The target is a predicted acetyltransferase of the GNAT superfamily from Micromonospora.

Target sequence: MSSEEQALVAEELIDSVERGRFELYRDGELVGWLYYTHLKPNRYALRHTEVESSHQHQGVAGAMVRRVFDEIRAREGTITAICPFVVEFLSRTTTYADLIDARHPGYSDRAAAESAQAKTGG

Starting nanobody, numbered sequentially along the chain: QVQLVESGGGLVQAGGSLRLSCAASGSISNIRLMGWYRQAPGKQRELVAAITINGRIDYADSVKGRFTLSRDNAKNTVYLQMNSLKPEDTAVYYCNVFGTGNYWGQGTQVTVSS

Here is the predicted structure of the unmutated complex.
């Protein structure tokens, strides 16, 4: 509890409601962010994950997704998995399966999620 | 690869009961969510009841207290006990399995006469 909060890296998740994204900070530096929209109050469609270019391959996205899921669980909310990284994360574990929004679960596999984003971007 | 066998639909008078069953078979490696959805003519498909692998059950507000979802993990089967049925429950009921893939049954008709 207390000693882990004082570990080697001060890591903080901030919910930027005005930007519609969760932001992960390490030692005061923004290292990653995850865009969301609300389908209804407390129902989070997780749309797009980004990691600061100088912090890639350092486990930022995974760390951020875990903190986001923990926060949404604490809010008693649910997740619609749109972002390919989030979809893949959920496919590797059942730890967060309780957060899946039964009305709108999102994509079940990463390839489908990536295909949908490519069409949107194209 | 994944097959869903639905049963239990039919015609019933208002106030009656039905029990739906859906058994999943085939190459289902990771089920995250399994449940029932329904679609009435001219309406969009909507959640009725679903259960996550962790045991969280979600019900549509319109069926809470009347419908009960249960799961037999050993058989990959979910059951929907529908009590106090109303004409507005009339719909095609679809089983859904969400996990490695997203699979739907063919649907079973439930008709509740007044």
């Amino acid at each position: 509890m207390s000693s882990e909060e004082q570990a080697l890296v001060a890591e903080e998740l901030i919910d930027s409601v005005e930007r519609g994204r969760f932001e992960l900070y390490r030692d005061g530096e923004l290292v990653g962010w995850l865009y969301y929209t609300h389908l209804k109050p407390n129902r989070y469609a997780l749309r797009h994950t980004e990691v600061e270019s100088s912090h890639q391959h350092q486990g930022v996205a995974g760390a951020m997704v875990r903190r986001v899921f923990d926060e949404i669980r604490a809010r008693e909310g649910t997740i619609t998995a749109i972002c390919p990284f989030v979809v893949e994360f959920l496919s590797r574990t059942t730890t967060y399966a309780d957060l899946i929004d039964a009305r709108h679960p999102g994509y079940s596999d990463r390839a489908a999620a990536e295909s949908a984003q490519a069409k949107t971007g194209g | 690869q994944v097959q869903l066998v639905e049963s239990g639909g039919g015609l019933v008078q208002a106030g009656g009961s039905l029990r739906l069953s859906c058994a999943a078979s085939g190459s289902i490696s990771n089920i995250r969510l399994m449940g029932w959805y329904r679609q009435a003519p001219g309406k969009q498909r909507e959640l009725v009841a679903a259960i996550t692998i962790n045991g969280r059950i979600d019900y549509a507000d319109s069926v809470k207290g009347r419908f009960t979802l249960s799961r037999d993990n050993a058989k990959n089967t979910v059951y929907l006990q529908m009590n106090s049925l109303k004409p507005e429950d009339t719909a095609v009921y679809y089983c859904n399995v969400f996990g490695t893939g997203n699979y739907w049954g063919q649907g079973t008709q439930v008709t509740v006469s007044s």

All structures and binding effects here come from computation, not from experimental measurement.

What happens when the nanobody changes R to Y at position 32 and L to S at position 33? In CDR1, R32 hydrogen-bonds to the backbone of target L90 and packs against L90 and I100, while L33 rests on target A102. The variant is predicted to bind far worse, so the starting design remains the reference. No reliable pose emerges, perhaps because a hydrogen bond and a nonpolar contact are disturbed together.

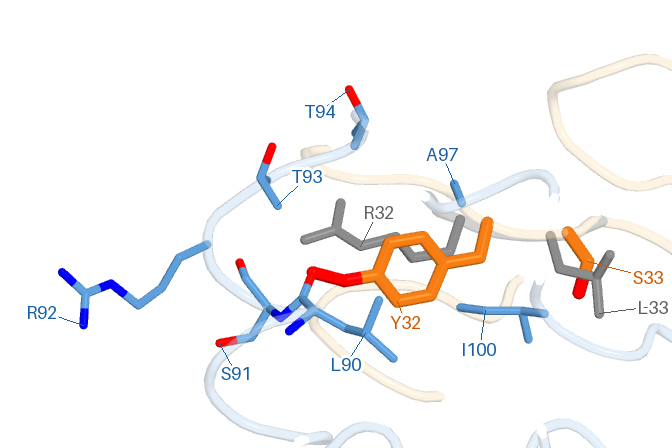
R to Y at position 32 and L to S at position 33 near target L90 and I100, with old side chains gray, new ones orange and target residues blue. These views use one predicted model apiece and draw its polar contacts as dashes; the text follows the consensus of the predictions, so the two can differ.

How does the binder fare with R to F at position 32 and A to W at position 50? R32 lies against target L90 and I100, and A50 in CDR2 grazes target A102. The calculation strongly disfavors the pair and finds no dependable placement. Phenylalanine cannot donate arginine's hydrogen bond, and tryptophan may be too bulky.

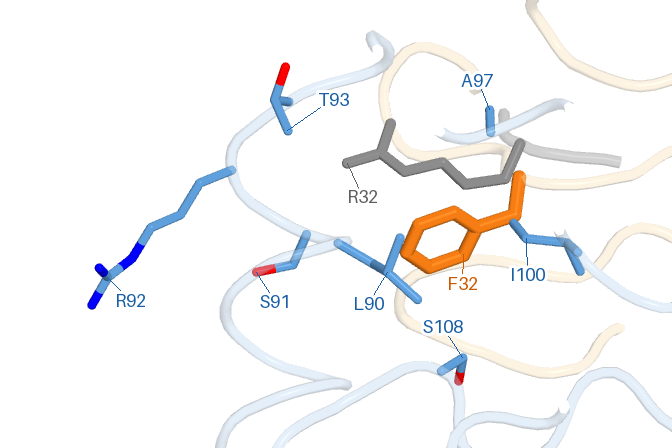
R to F at position 32, laid onto the earlier pose near target L90 and I100.

What about F to I at position 98 and T to K at position 100, both in CDR3? Binder F98 spreads over the target loop from P105 to S108, and T100 skims target S108 and D109. Predicted binding is much worse, with the pose left uncertain. A branched side chain may cover this loop less well than a flat ring.

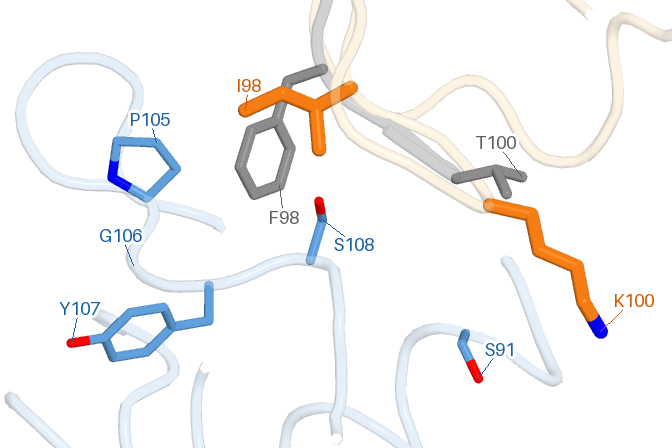
F to I at position 98 and T to K at position 100, near target P105 to S108.

What follows from I to K at position 53 and G to H at position 99? Binder I53 packs against target T94, and G99 brushes target S108. This round is heavily disfavored. The complex cannot be placed with confidence, and either the added charge or the bulk replacing glycine could be responsible.

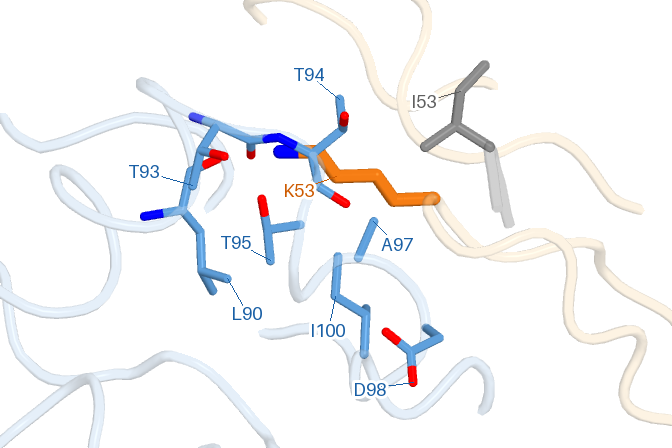
I to K at position 53, overlaid on the earlier pose near target T94 and A97.

How does the binder respond to I to S at position 53, D to T at position 58, G to A at position 99 and N to T at position 102? I53 sits on target T94, D58 grazes target A102, and G99 and N102 lightly touch target S108. The design is predicted to bind better and becomes the reference, keeping all four changes.

T58 now packs on target A102, plausibly because a methyl-bearing side chain suits alanine better than a carboxylate does. S53 only skims target T94 and A97, while A99 and T102 stay peripheral. Elsewhere, binder R32 reaches target S108, N54 hydrogen-bonds to the backbone of target D98, and the G101 backbone bonds to target S108. No single change can claim the gain.

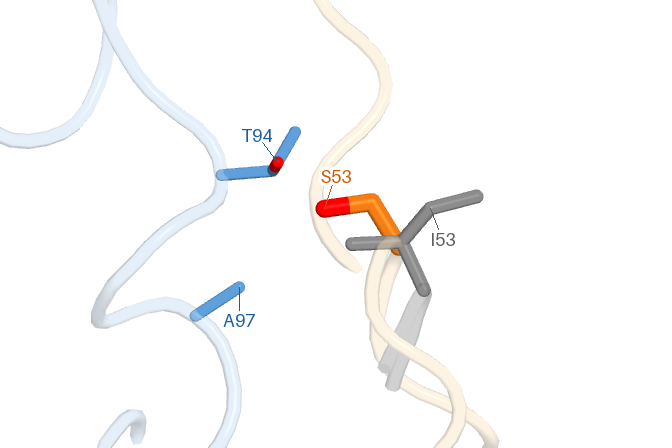
I to S at position 53, beside target T94 and A97.

What comes of R to T at position 32, Y to I at position 59, A to D at position 99 and G to D at position 101? Binder R32 packs on target S91, I100 and S108 and bonds to the S108 backbone. Y59 grazes target R103, A99 grazes S108, and the G101 backbone bonds to S108. The calculation disfavors this set by a wide margin and settles on no pose. Threonine lacks arginine's reach, and the aspartates may be repelled by target D109.

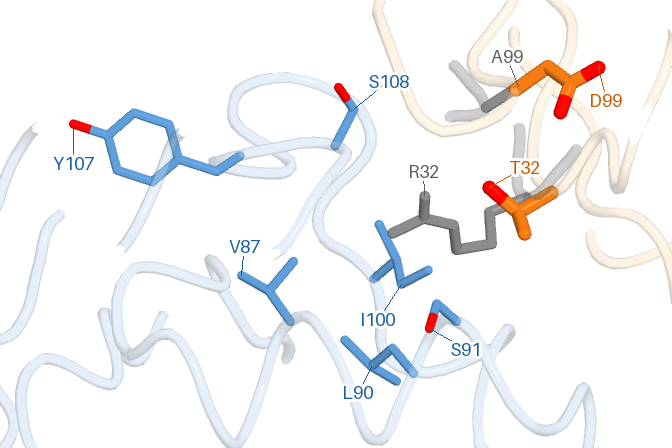
R to T at position 32 and A to D at position 99, overlaid on the earlier pose near target I100 and S108.

And A to G at position 50 with F to L at position 98? Binder A50 has slight contact with target A102, and F98 covers target P105 to S108. The pair is predicted to bind far worse, without a trustworthy pose. Leucine's nonpolar character may not make up for the ring, though glycine could also loosen CDR2.

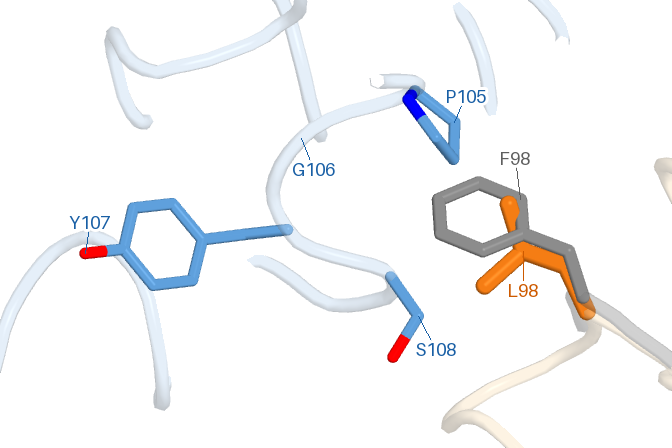
F to L at position 98, laid onto the earlier pose beside target P105 to S108.

What is the effect of T to S at position 52 and G to Y at position 101? Binder T52 packs against target A97, and the G101 backbone hydrogen-bonds to target S108. The calculation favors the pair, and both changes enter the reference.

S52 keeps the A97 contact, while Y101 loses the bond and only brushes S108. Meanwhile binder R32 gains contact with target A97, S53 settles on target T94, and N54 adds a bond to the backbone of target T95. Dropping a methyl group may let CDR2 sit closer, although the two changes cannot be separated.

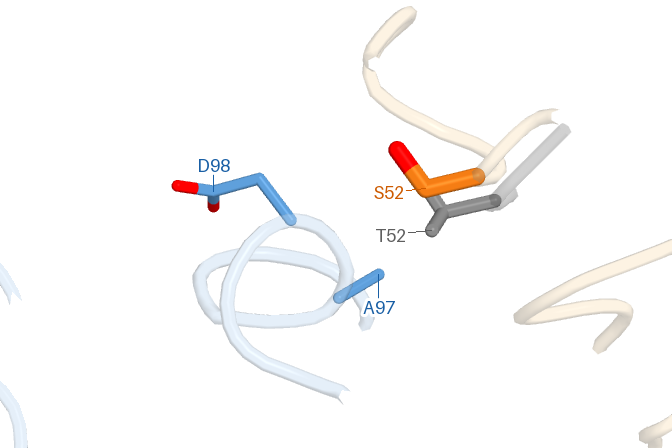
T to S at position 52, beside target A97 and D98.

Where do R to M at position 32 and S to D at position 52 lead? Binder R32 packs on target L90, S91, A97 and I100 and bonds to the S108 backbone, while S52 rests on A97. Predicted binding is far worse, and the placement is unresolved. Methionine offers length without arginine's hydrogen bonding, and aspartate would bring negative charge near target D98.

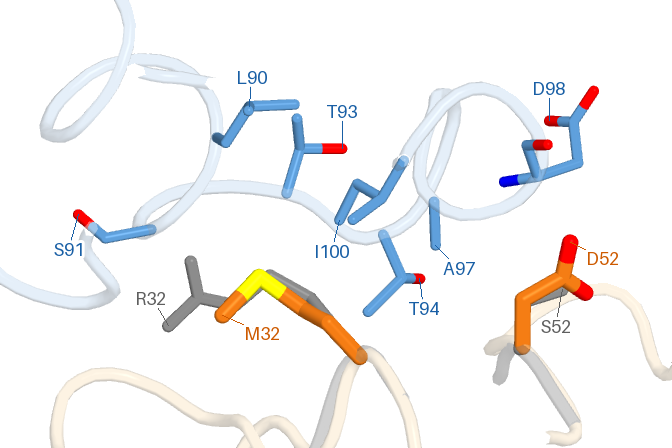
R to M at position 32 and S to D at position 52, overlaid on the earlier pose near target L90, A97 and D98.

What about T to G at position 58 and Y to R at position 59? Binder T58 packs on target A102, and Y59 skims target R103. This variant is predicted to bind worse. G58 has no lasting target contact, while R59 still skims R103. Lost packing is a likely cause, though bringing two arginines together may contribute.

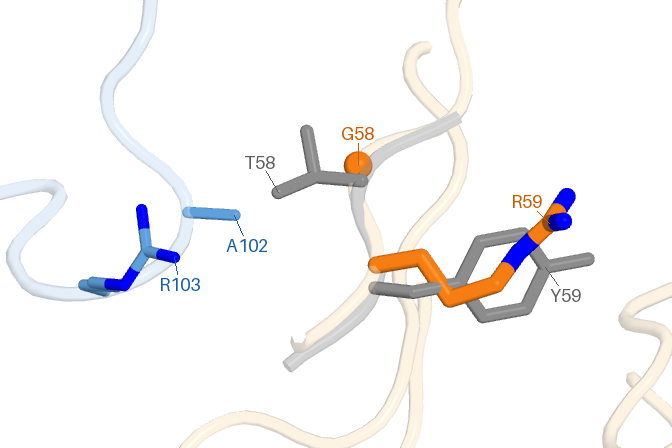
T to G at position 58 and Y to R at position 59, near target A102 and R103.

What happens with N to S at position 30, L to I at position 33, N to D at position 54 and F to L at position 98? Binder N30 bonds to the backbone of target S91, L33 packs on target I100 and P105, and F98 covers I100 and P105 to S108. N54 packs on target A97 and D98 and bonds to the T94, T95 and D98 backbones and the D98 side chain. The set is strongly disfavored and yields no convincing pose. Among several possible causes, aspartate lacks asparagine's donor group and would face the acidic D98.

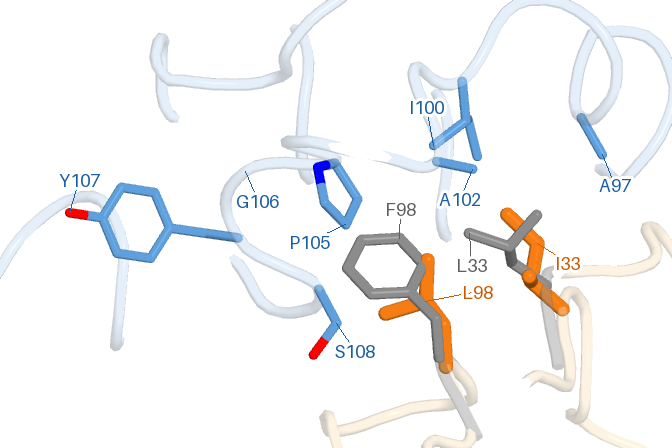
F to L at position 98 and L to I at position 33, overlaid on the earlier pose near target I100 and P105.

How do Y to L at position 59 and T to I at position 100 fare? Binder Y59 lightly touches target R103, and T100 lightly touches target S108 and D109. The calculation disfavors them. Both new residues keep the same faint contacts, which leaves the decline unexplained.

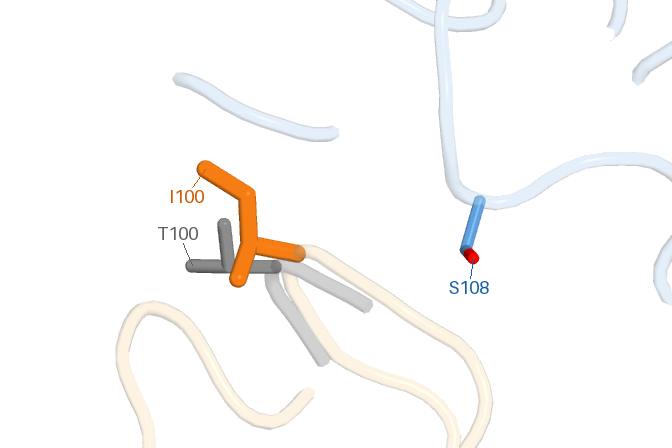
T to I at position 100, beside target S108.

What results from N to S at position 30, S to N at position 52, F to Y at position 98 and Y to G at position 101? Binder N30 bonds to the target S91 backbone, S52 meets target A97, F98 covers target I100 and P105 to S108, and Y101 grazes S108. The design is predicted to bind much worse, with no secure pose. An added hydroxyl at 98 or extra bulk at 52 may fit poorly, but four changes obscure the cause.

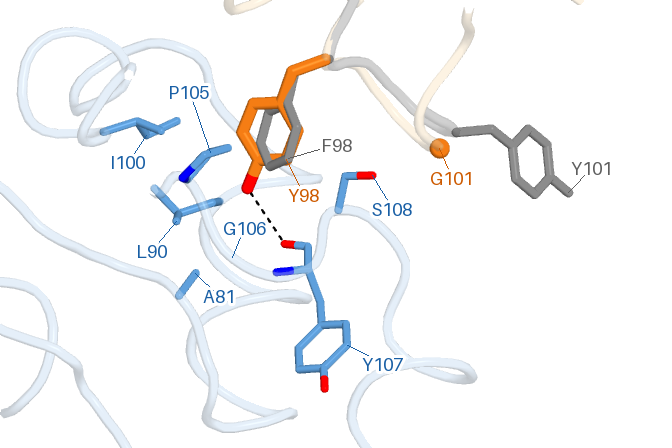
F to Y at position 98 and Y to G at position 101, near target I100 and P105 to S108.

What if the binder takes S to R at position 53 and T to R at position 58? S53 packs against target T94, and T58 against target A102. The pair is heavily disfavored, and its pose is unclear. Long, charged side chains may suit these small partners badly, especially with target R103 close to binder position 58.

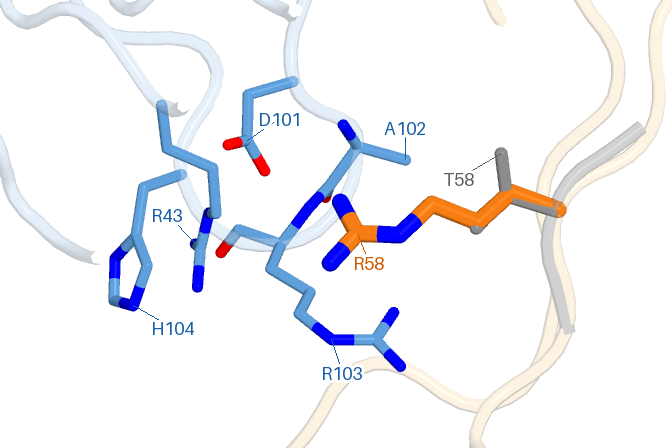
T to R at position 58, laid onto the earlier pose near target A102 and R103.

And S to L at position 53, R to G at position 56, Y to G at position 59 and T to K at position 100? Binder S53 meets target T94, and R56 packs on target D98 and bonds to its backbone. Y59 skims target R103, and T100 skims target S108 and D109. Binding is predicted to be far worse, with no reliable arrangement. Glycine removes the side chain that lies against D98, which may be part of the reason.

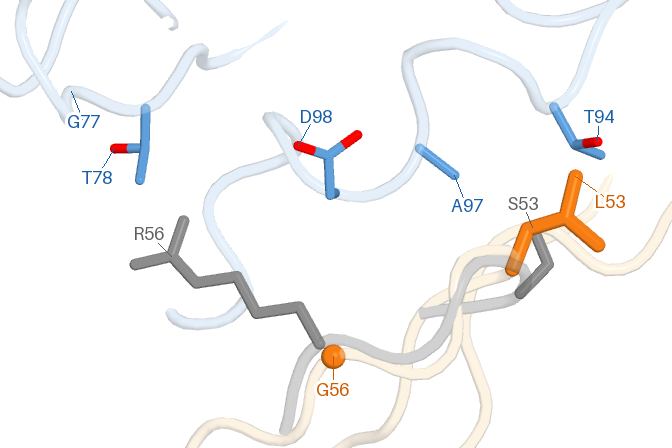
S to L at position 53 and R to G at position 56, overlaid on the earlier pose near target T94 and D98.

What do T to M at position 58 and T to N at position 100 do? Binder T58 rests on target A102, and T100 brushes target S108 and D109. The pair is favored by the calculation and is carried into the reference. M58 packs on A102, and N100 stays at the margin. Flexible, nonpolar methionine may fit the alanine more snugly, but the contact partners are the same and do not establish a cause.

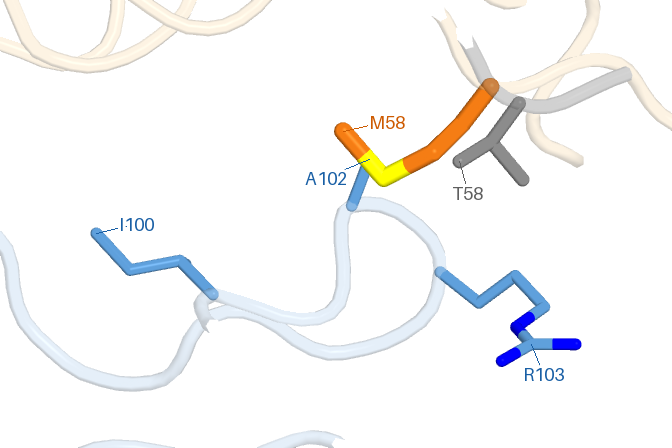
T to M at position 58, near target I100, A102 and R103.

How about S to E at position 52 and Y to H at position 101? Binder S52 lies against target A97, and Y101 now packs on target D109. The variant is predicted to bind far worse and cannot be placed reliably. Glutamate may crowd A97 and repel the neighboring target D98.

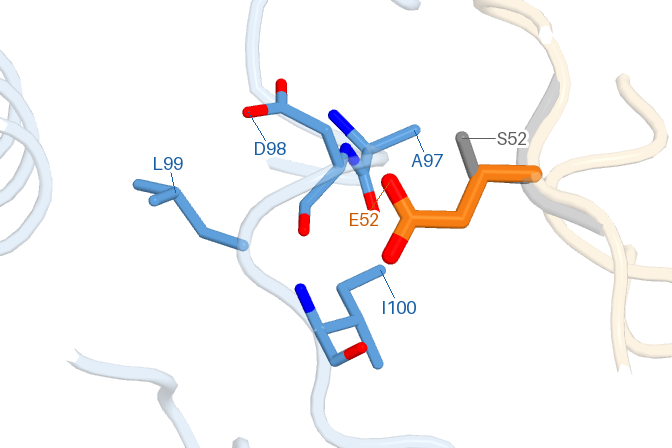
S to E at position 52, laid onto the earlier pose beside target A97 and D98.

What follows from N to Y at position 54 and Y to W at position 101? Binder N54 hydrogen-bonds to target T94, T95 and D98 and packs on A97 and D98, while Y101 rests on target D109. The calculation strongly disfavors this round. Y54 packs on T94 and T95 but makes none of those bonds, and binder S52 loses target A97. W101 still meets D109, so the lost asparagine network is the likelier cause.

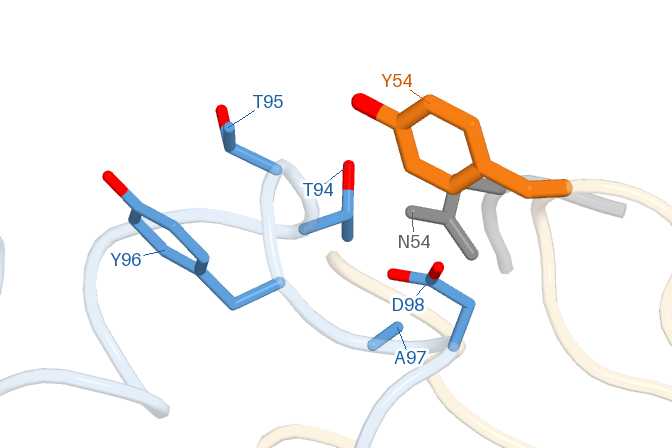
N to Y at position 54, beside target T94 to D98.

What comes of S to H at position 52, R to Q at position 56, F to I at position 98 and N to D at position 100? Binder S52 meets target A97, R56 packs on target D98 and bonds to its backbone, F98 covers target I100 and P105 to S108, and N100 grazes S108 and D109. Predicted binding is much worse, and no firm pose appears. Crowding at 52, the lost ring and a more negative charge beside target aspartates could all contribute.

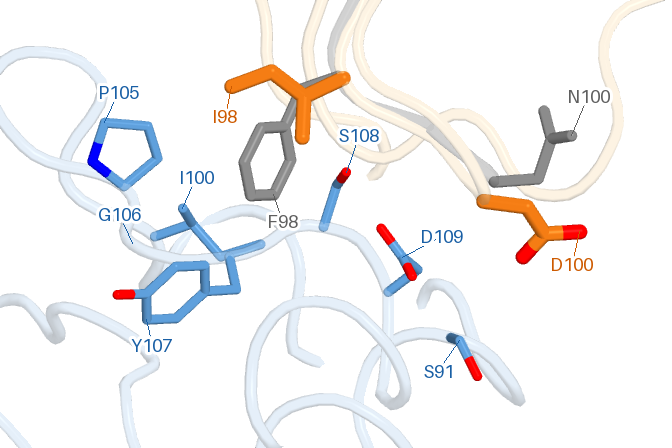
F to I at position 98 and N to D at position 100, overlaid on the earlier pose near target P105 to D109.

The best design overall is the reference from round 16, which has a confidently modelled interface and is predicted to bind far better than the start. It carries S52, S53, M58, A99, N100, Y101 and T102.

Final sequence: QVQLVESGGGLVQAGGSLRLSCAASGSISNIRLMGWYRQAPGKQRELVAAISSNGRIMYADSVKGRFTLSRDNAKNTVYLQMNSLKPEDTAVYYCNVFANYTYWGQGTQVTVSS

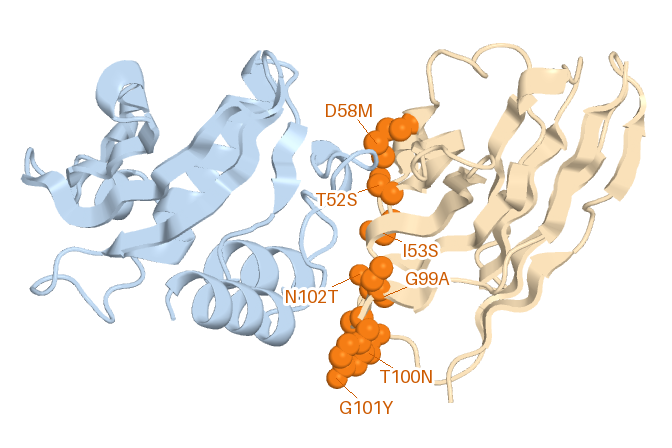
The final complex, with the target pale blue, the binder pale orange and side chains that differ from the start as orange spheres.

What does this target want from a binder? The predictions favor a long hydrogen-bond donor, R32, spanning target L90, S91, A97 and I100 and reaching the S108 backbone. They favor the F98 ring across target I100 and P105 to S108, the compact N54 amide bonding to target T94, T95 and D98, and R56 against D98.

Around these, the favored design has small serines at binder positions 52 and 53, beside target A97 and T94. Nonpolar L33, L47 and M58 surround target A102, whose backbone bonds to framework Y37. In CDR3, A99 and T102 hydrogen-bond to target S108, and Y101 rests on target D109.

The calculations argue against replacing binder R32, N54, R56 or F98, placing larger or acidic residues at 52, long basic ones at 53, or glycine or arginine at 58. Because every round combines changes, these preferences remain inferences.